Reading a Helical Hydrophobic Site: Stepwise Replacements in a Two-Helix Minibinder

The most distinctive residue of this site is a phenylalanine that a target helix offers to the binder, with an arginine beside it and a proline a few positions further on. It belongs to a TIGR02265 family protein from Myxococcus sp. MxC21-1, of which the sequence used here may be a single domain. The binder is a 63-residue minibinder that meets the target with two helices. All structures below are models, and every verdict on binding is computed rather than measured.

Target sequence: MTLLYRAADALEPLLGPEDAVFHACGEKDVTRFSTGPGMLIFGIISRGDPQKLFAGAQMGYGAAVSYGSRDYVPTGPTSGTLHMRRDMLPPAYHEGILTGALKVLGLQGTARATPRGIDSADYDIQWA

Starting design: SREEVERKLRELQRQFNREMNEVIRKKGEMSKEEFEMKIMAIGIKYILKGKLLTLMEMYYELQ

A model of the two together, with the target as the first chain:
Amino acid sequence: MTLLYRAADALEPLLGPEDAVFHACGEKDVTRFSTGPGMLIFGIISRGDPQKLFAGAQMGYGAAVSYGSRDYVPTGPTSGTLHMRRDMLPPAYHEGILTGALKVLGLQGTARATPRGIDSADYDIQWA
Amino acid sequence: SREEVERKLRELQRQFNREMNEVIRKKGEMSKEEFEMKIMAIGIKYILKGKLLTLMEMYYELQ
Repeated sequence: MTLLYRAADALEPLLGPEDAVFHACGEKDVTRFSTGPGMLIFGIISRGDPQKLFAGAQMGYGAAVSYGSRDYVPTGPTSGTLHMRRDMLPPAYHEGILTGALKVLGLQGTARATPRGIDSADYDIQWA
Repeated sequence: SREEVERKLRELQRQFNREMNEVIRKKGEMSKEEFEMKIMAIGIKYILKGKLLTLMEMYYELQ
């Protein structure tokens, strides 16, 4: 975490506020793994449906990360909320991942973090 | 160095592709739900492994 924040600080003069740096990083990470076999994640498994993608991500997070919790709840036909607890990554990074995932699906949308503590946030996701 | 960061990112991509292809090869040995969970887990794992390297990549791209 400390090294990650120091790297982000070095980029701030070039990319703007620290949140913008982390957002861009999240989008780039998602894009990096969305080609080749990664197309299965976004094309075949989700079938272009963000509800399926984010519900699947909840399950995948449980298998990939041994700490914290991630609970996804659909809130409408084109919206949902991701509840993340005991996650020390910057909320803006997760906003970037979620926004990037929507872009890979060819959709326009937003992900907005509401901090719930030092290690927790709710992410309201909406797409068109 | 810039070259070292780029090399490490290419290696990370190759590792990702190998893990994904191995699970795809075993698709017939598991349920649809198990397959989808494993594929998603690999995606999340590699996205998170890449974050520091991605920040370093962004730094060098703006020099």

The phenylalanine is F33 of the target. In the starting model, L12, Q13, F16 and Y46 of the binder all touch it. Around it, the target's surface is largely nonpolar: P37, L40 and I41 lie towards binder helix 1, while A57, G60, A63 and A64 form a shallow patch of small residues under helix 2. Charge is concentrated in K28, D29 and R32, opposite the later part of helix 2. Each step below is compared with the incumbent, the best design up to that point.

1. The first step joins two replacements, F16L + A41K, one in each binder helix. The pair is predicted to bind far worse, and the starting design remains the incumbent. F16 packs against the target's F33 and G38, whereas L16 keeps only F33. A41 rests on G60 and A63, and K41 touches A63 and A64 instead. The backbone hydrogen bond from the binder's I47 to the target's Y93 also disappears. A long, charged side chain probably suits this patch of small residues poorly, but the two replacements are not separated here.

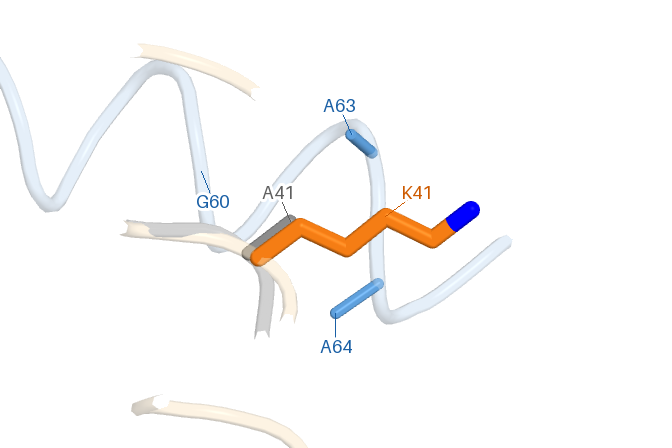
Close-up of A41K near the target's G60, A63 and A64, with the old side chain in gray, the new one in orange and the target's residues in blue. Dashes in these pictures mark polar contacts in a single prediction; the discussion ignores those that don't recur across predictions.

2. F16A returns to helix 1 and shortens the same phenylalanine to a methyl group. Predicted affinity is lower, so the incumbent stays. The contacts with the target's F33 and G38 give way to marginal ones with F33 and P37. Nearby, L12 loses F33 and M20 loses I41, while Q13 gains a hydrogen bond to the backbone of R32. The likely reason is lost size: alanine is too small to fill the space that the aromatic ring occupies.

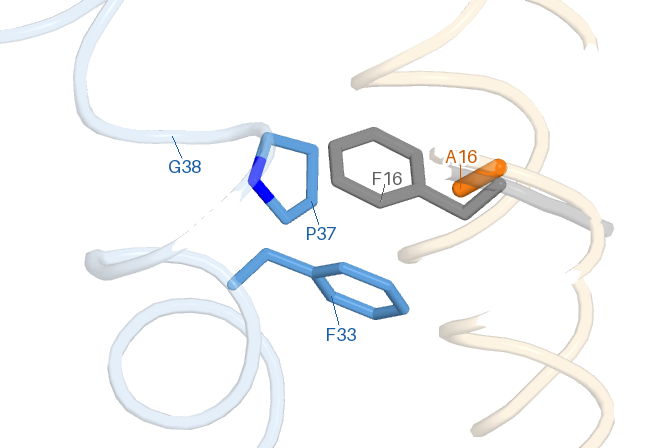
Close-up of F16A beside the target's F33, P37 and G38.

3. E57H replaces an acidic residue in the later part of helix 2, opposite the target's basic side chains. The design ranks about level with the incumbent, which is retained. E57 forms salt bridges with the target's K28 and R32, and H57 makes no lasting contact with the target. Losing opposite charges might be expected to cost more. One inference is that this pairing adds little to the prediction, perhaps because E61 of the binder still forms a salt bridge with K28.

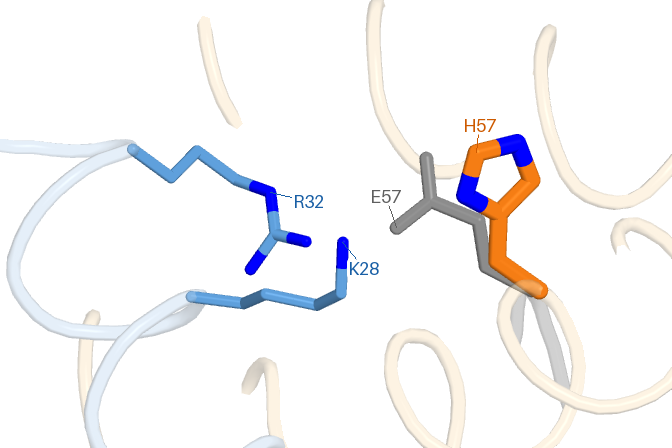
Close-up of E57H with the target's K28 and R32.

4. I44H places an imidazole in the middle of helix 2, where isoleucine packs on the target's A57, G60, Y61 and A64. It is predicted to be severely damaging and is not carried forward. H44 keeps A57, G60 and Y61, and even gains hydrogen bonds to the backbone of A57 and to R70, but it loses A64. Elsewhere, the backbone hydrogen bond between the binder's I47 and the target's Y93 is gone. The probable cause is polarity: the new hydrogen bonds do not appear to repay the cost of setting a polar ring in a mostly nonpolar pocket.

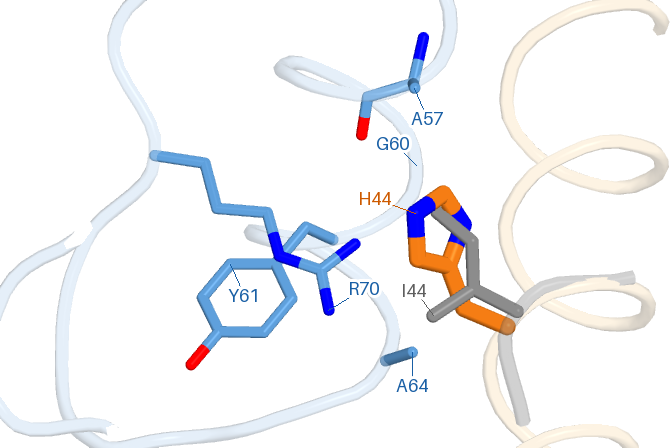
Close-up of I44H with the target's A57, G60, Y61, A64 and R70.

5. M40Q, also in helix 2, exchanges a nonpolar side chain for a polar one of similar length. It is predicted to be tolerated, with no real change in rank, and the incumbent stands. M40 packs on the target's I41, L53, G56 and A57. Q40 gives up I41 and L53, touches I45 and G56, and forms a hydrogen bond to the backbone of A57. That bond may offset the lost nonpolar contact.

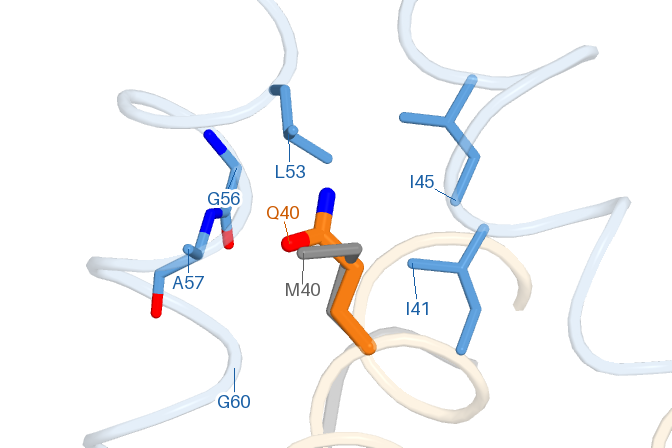
Close-up of M40Q among the target's I41, I45, L53, G56, A57 and G60.

6. I47D puts a carboxylate where isoleucine packs on the target's D29, V30 and I97. The replacement is predicted to destabilize the complex strongly, and the incumbent is unchanged. The model does not settle on a reliable position for D47, so its new contacts cannot be read. Charge offers a reasonable inference: aspartate is a poor match for V30 and I97, and it would bring a second negative charge near D29.

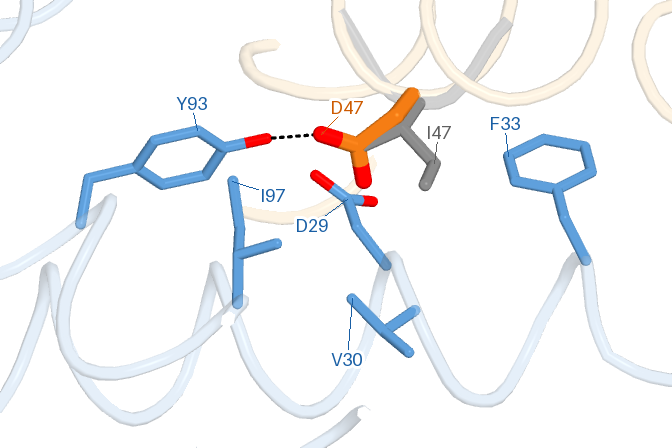
Close-up of I47D with the target's D29, V30, F33, Y93 and I97.

7. A41I enlarges the small residue that faces the target's G60 and A63, this time without adding charge. It ranks lower than the incumbent and is set aside. I41 keeps both contacts and adds A64, yet its neighbours lose theirs: M37 no longer touches A63, I44 no longer touches A64, and I47 loses its backbone hydrogen bond to Y93. Size is the likely problem, with the larger side chain displacing contacts around it.

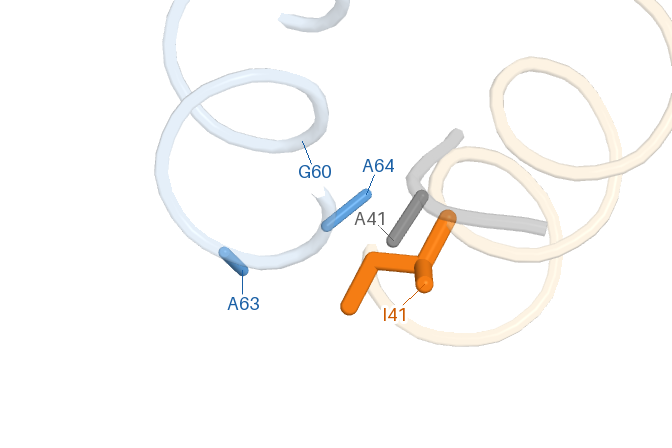
Close-up of A41I over the target's G60, A63 and A64.

8. G50S gives a small hydroxyl side chain to a helix 2 position that, as glycine, makes only marginal contact with the target's D29. It is predicted to bind better, and the design carrying S50 becomes the incumbent. S50 forms a hydrogen bond to D29 and packs against F33. In exchange, L12 loses F33, and M58 trades L11 for K28. A small polar group plausibly suits this spot because it can satisfy D29 without needing much room.

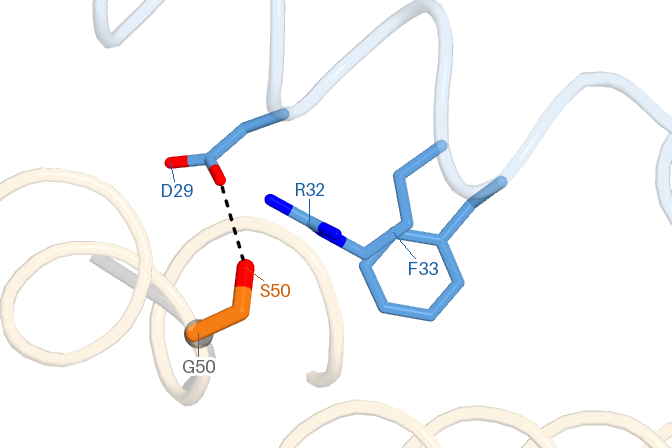
Close-up of G50S with the target's D29, R32 and F33.

9. L55F, tested in the S50 design, brings an aromatic ring to a nonpolar stretch of helix 2. Its predicted affinity is lower, and the incumbent is kept. L55 packs on the target's L4, A7, L11 and C25, whereas F55 turns to A8, V21, F22 and C25. M58 also loses K28. The ring changes partners without having fewer of them, so the contacts alone do not explain the result.

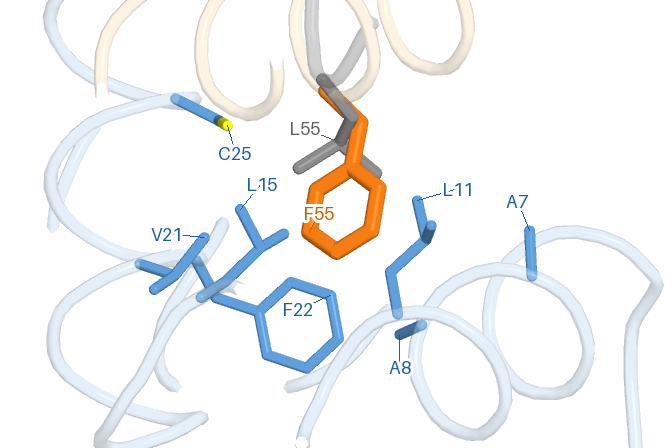
Close-up of L55F with the target's A7, A8, L11, L15, V21, F22 and C25.

10. N21Y + M40F introduces two aromatic residues, one in each helix. The pair ranks higher, and the design with Y21, F40 and S50 is the new incumbent. N21 only grazes the target's P37, while Y21 packs on it. F40 keeps all of methionine's partners, I41, L53, G56 and A57, and adds I45. F35 and I39 of the binder both gain L40, although I44 loses A57 and G60. Added aromatic surface against nonpolar residues is a fair explanation, but this step cannot say which replacement matters more.

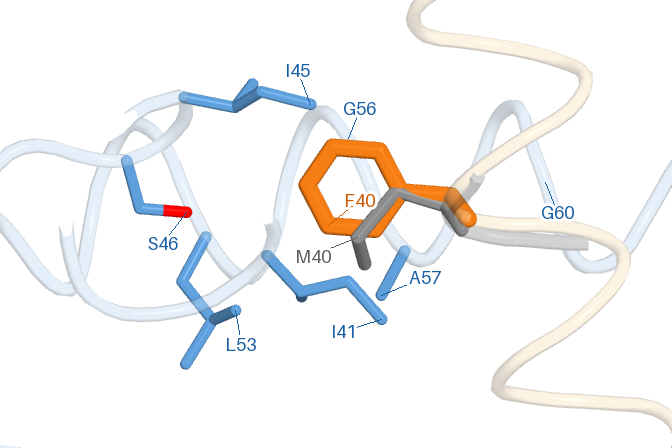
Close-up of M40F among the target's I41, I45, S46, L53, G56, A57 and G60.

11. Y46L + L62F alters two helix 2 positions, removing an aromatic ring at one and adding one at the other. Predicted affinity is essentially unchanged, and the incumbent remains. L46 still packs on the target's F33, and F62 still packs on L14 and L15. Around them, F16 gains P37 and I47 gains F33, while S50 loses F33. The preserved main contacts fit a neutral result, though opposing effects of the two replacements could also cancel.

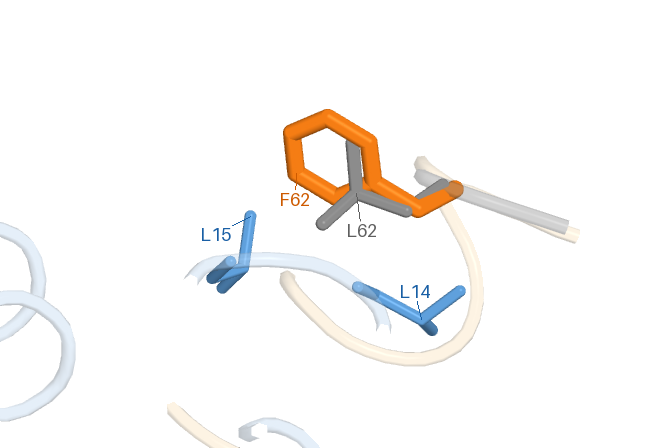
Close-up of L62F against the target's L14 and L15.

12. Y21K revisits helix 1 and exchanges the incumbent's tyrosine for a charged, flexible side chain. The two designs rank about the same, so Y21 is retained. Y21 packs on the target's P37, while K21 has no lasting contact with the target; M20 gains L40. The contact with P37 therefore seems to contribute little to the prediction. This hints that F40 may account for much of the gain in step 10, without proving it, since lysine is not the original asparagine.

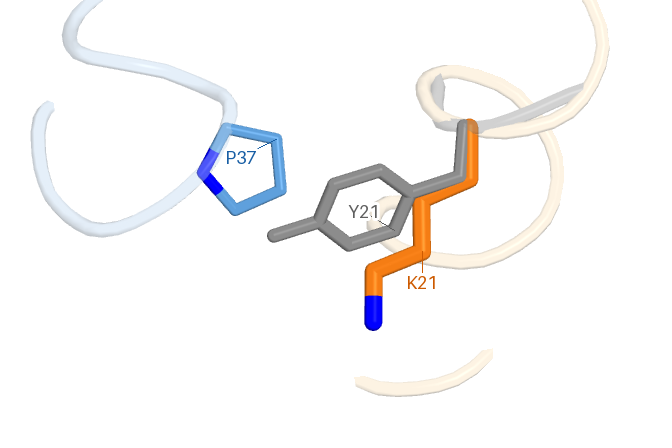
Close-up of Y21K near the target's P37.

13. I47W tests a large aromatic side chain at the helix 2 position that touches the target's D29, V30 and I97. It is predicted to bind far worse, and I47 stays. W47 keeps V30 and I97, exchanges D29 for F33, and preserves the backbone hydrogen bond to Y93. Since most contacts survive, the likeliest objection is bulk: the indole may be too large for a space that isoleucine fills.

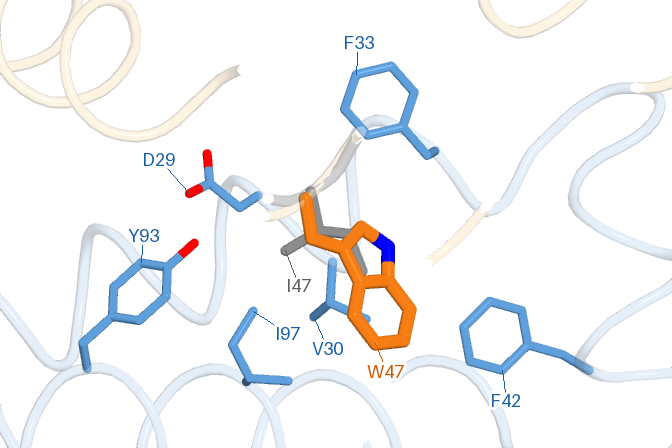
Close-up of I47W with the target's D29, V30, F33, F42, Y93 and I97.

14. L55R sets a long, positively charged side chain at the position examined in step 9. It is predicted to be tolerated, level with the incumbent, which is not replaced. L55 packs on the target's L4, A7 and C25, and R55 on A8, F22 and C25. Size alone therefore cannot account for the poorer rank of F55. Arginine's flexibility may help it settle here, but the contacts do not establish this.

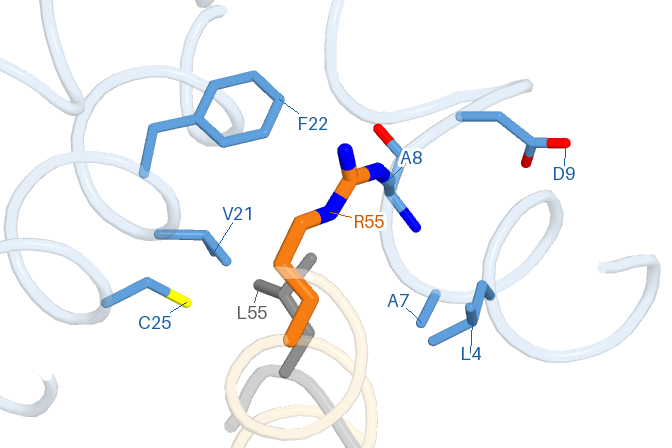
Close-up of L55R with the target's L4, A7, A8, D9, V21, F22 and C25.

15. T54P + M58L changes two neighbouring contact positions in helix 2. Together they are predicted to be highly damaging, and neither is carried forward. T54 packs on the target's C25, K28 and D29 and forms hydrogen bonds to D29 and R32; P54 retains only C25 and K28. M58 touches A24, C25 and K28, and L58 loses C25. Proline cannot form these side-chain hydrogen bonds and is known to disturb helices, so it is the stronger suspect, but the pair is not separated.

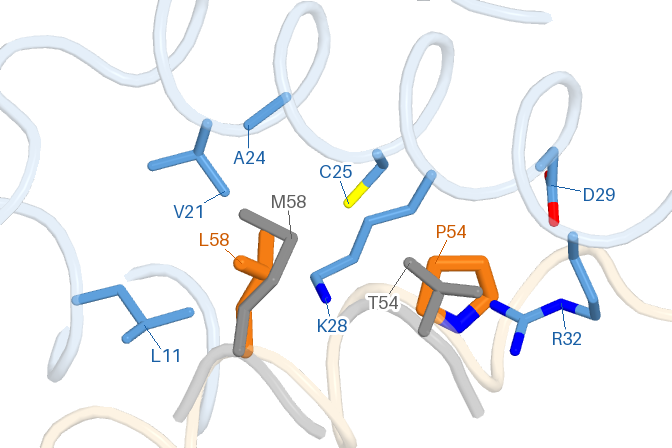
Close-up of M58L and T54P with the target's L11, V21, A24, C25, K28, D29 and R32.

16. M20L is a conservative replacement in helix 1, one nonpolar side chain for another. It ranks lower, and the incumbent keeps its methionine. M20 packs on both P37 and I41 of the target, while L20 reaches only P37. At a distance, E57 gains packing on K28. Leucine's shorter side chain probably explains the lost contact with I41.

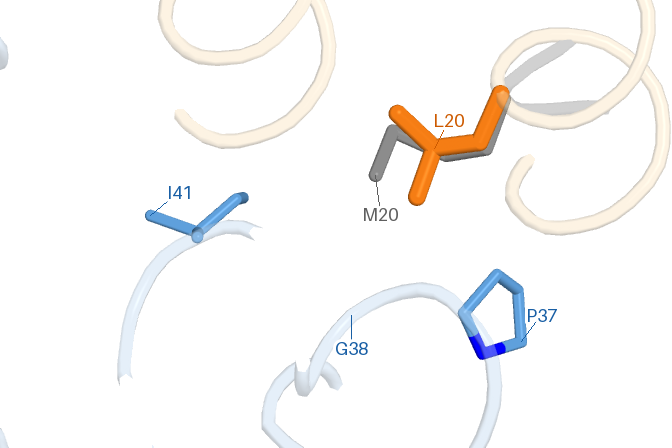
Close-up of M20L with the target's P37, G38 and I41.

17. Y59V trims an aromatic residue near the end of helix 2 to a small nonpolar one. The prediction barely distinguishes the two designs, and the incumbent stands. Y59 packs on the target's L11, and V59 does the same. Valine is evidently nonpolar enough to preserve that contact, which suggests that the rest of the tyrosine adds little.

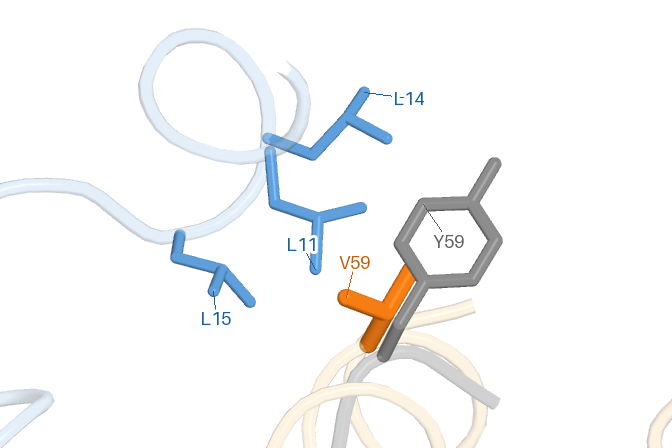
Close-up of Y59V with the target's L11, L14 and L15.

18. K51M replaces a charged side chain in helix 2 with a nonpolar one of similar length. It is predicted to stabilize the complex, and the design carrying M51 becomes the incumbent. The partners do not change: K51 and M51 both pack on the target's L4, L89 and Y93. The difference probably lies in polarity, because methionine suits these largely nonpolar neighbours better than a positive charge does.

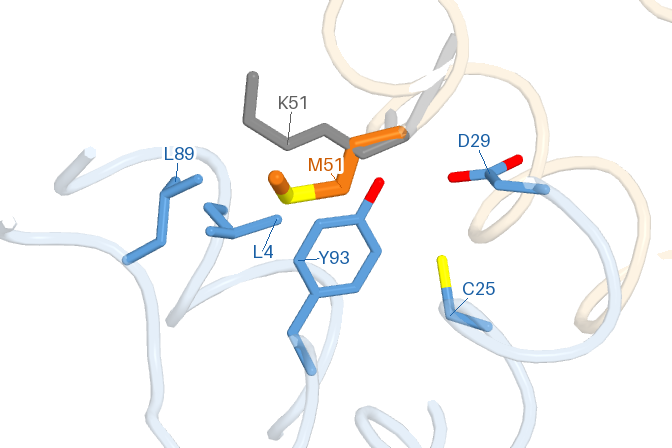
Close-up of K51M with the target's L4, C25, D29, L89 and Y93.

The overall best is therefore the design from step 18, which combines N21Y, M40F, G50S and K51M and is predicted to bind far better than the starting design.

Final design: SREEVERKLRELQRQFNREMYEVIRKKGEMSKEEFEMKIFAIGIKYILKSMLLTLMEMYYELQ

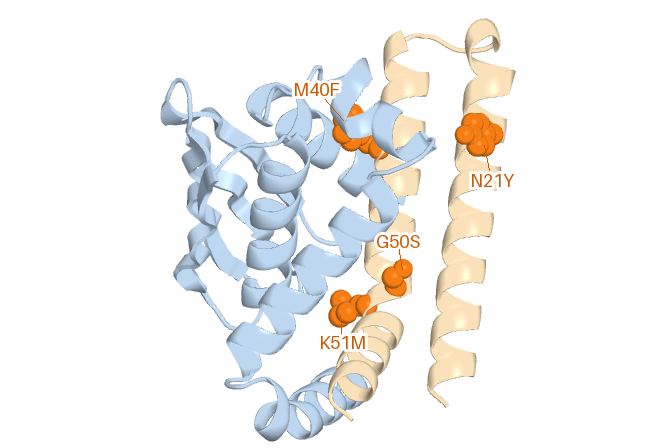
The whole final complex, with the target in pale blue, the binder in pale orange and the side chains that differ from the start as orange spheres.

What this target wants, as far as the predictions go, is a mostly nonpolar helix 2 matched closely in size to the surface beneath it, supported by a few well-placed contacts from helix 1. The predictions favor isoleucine at position 47, where both a charged and a very bulky replacement rank far lower, and a nonpolar residue at 44, where histidine fares badly despite new hydrogen bonds. Position 41 should stay small over the target's G60 and A63: isoleucine ranks lower there, and lysine belongs to a pair that ranks much lower. In helix 1, phenylalanine at 16 serves F33 and G38 better than alanine does, and methionine at 20 is preferred to leucine beside P37 and I41.

Two single replacements point to useful additions. Serine at 50 is favored over glycine next to D29 and F33, although the final model lists only its contact with F33. Methionine at 51 is favored over lysine against L4, L89 and Y93. Phenylalanine at 40 is promising over I41, I45 and L53, but its benefit was seen only together with Y21. Threonine at 54 and methionine at 58 are best kept, with the caution that their replacements were tested only as a pair.

Other positions are more forgiving. Residues 21, 57 and 59 each accept a replacement with little predicted change, and 55 accepts arginine but not phenylalanine. The main things to avoid are polar or charged groups at the buried centre of helix 2, added bulk at 41 and 47, and the assumption that a new hydrogen bond or a longer list of contacts must mean stronger predicted binding.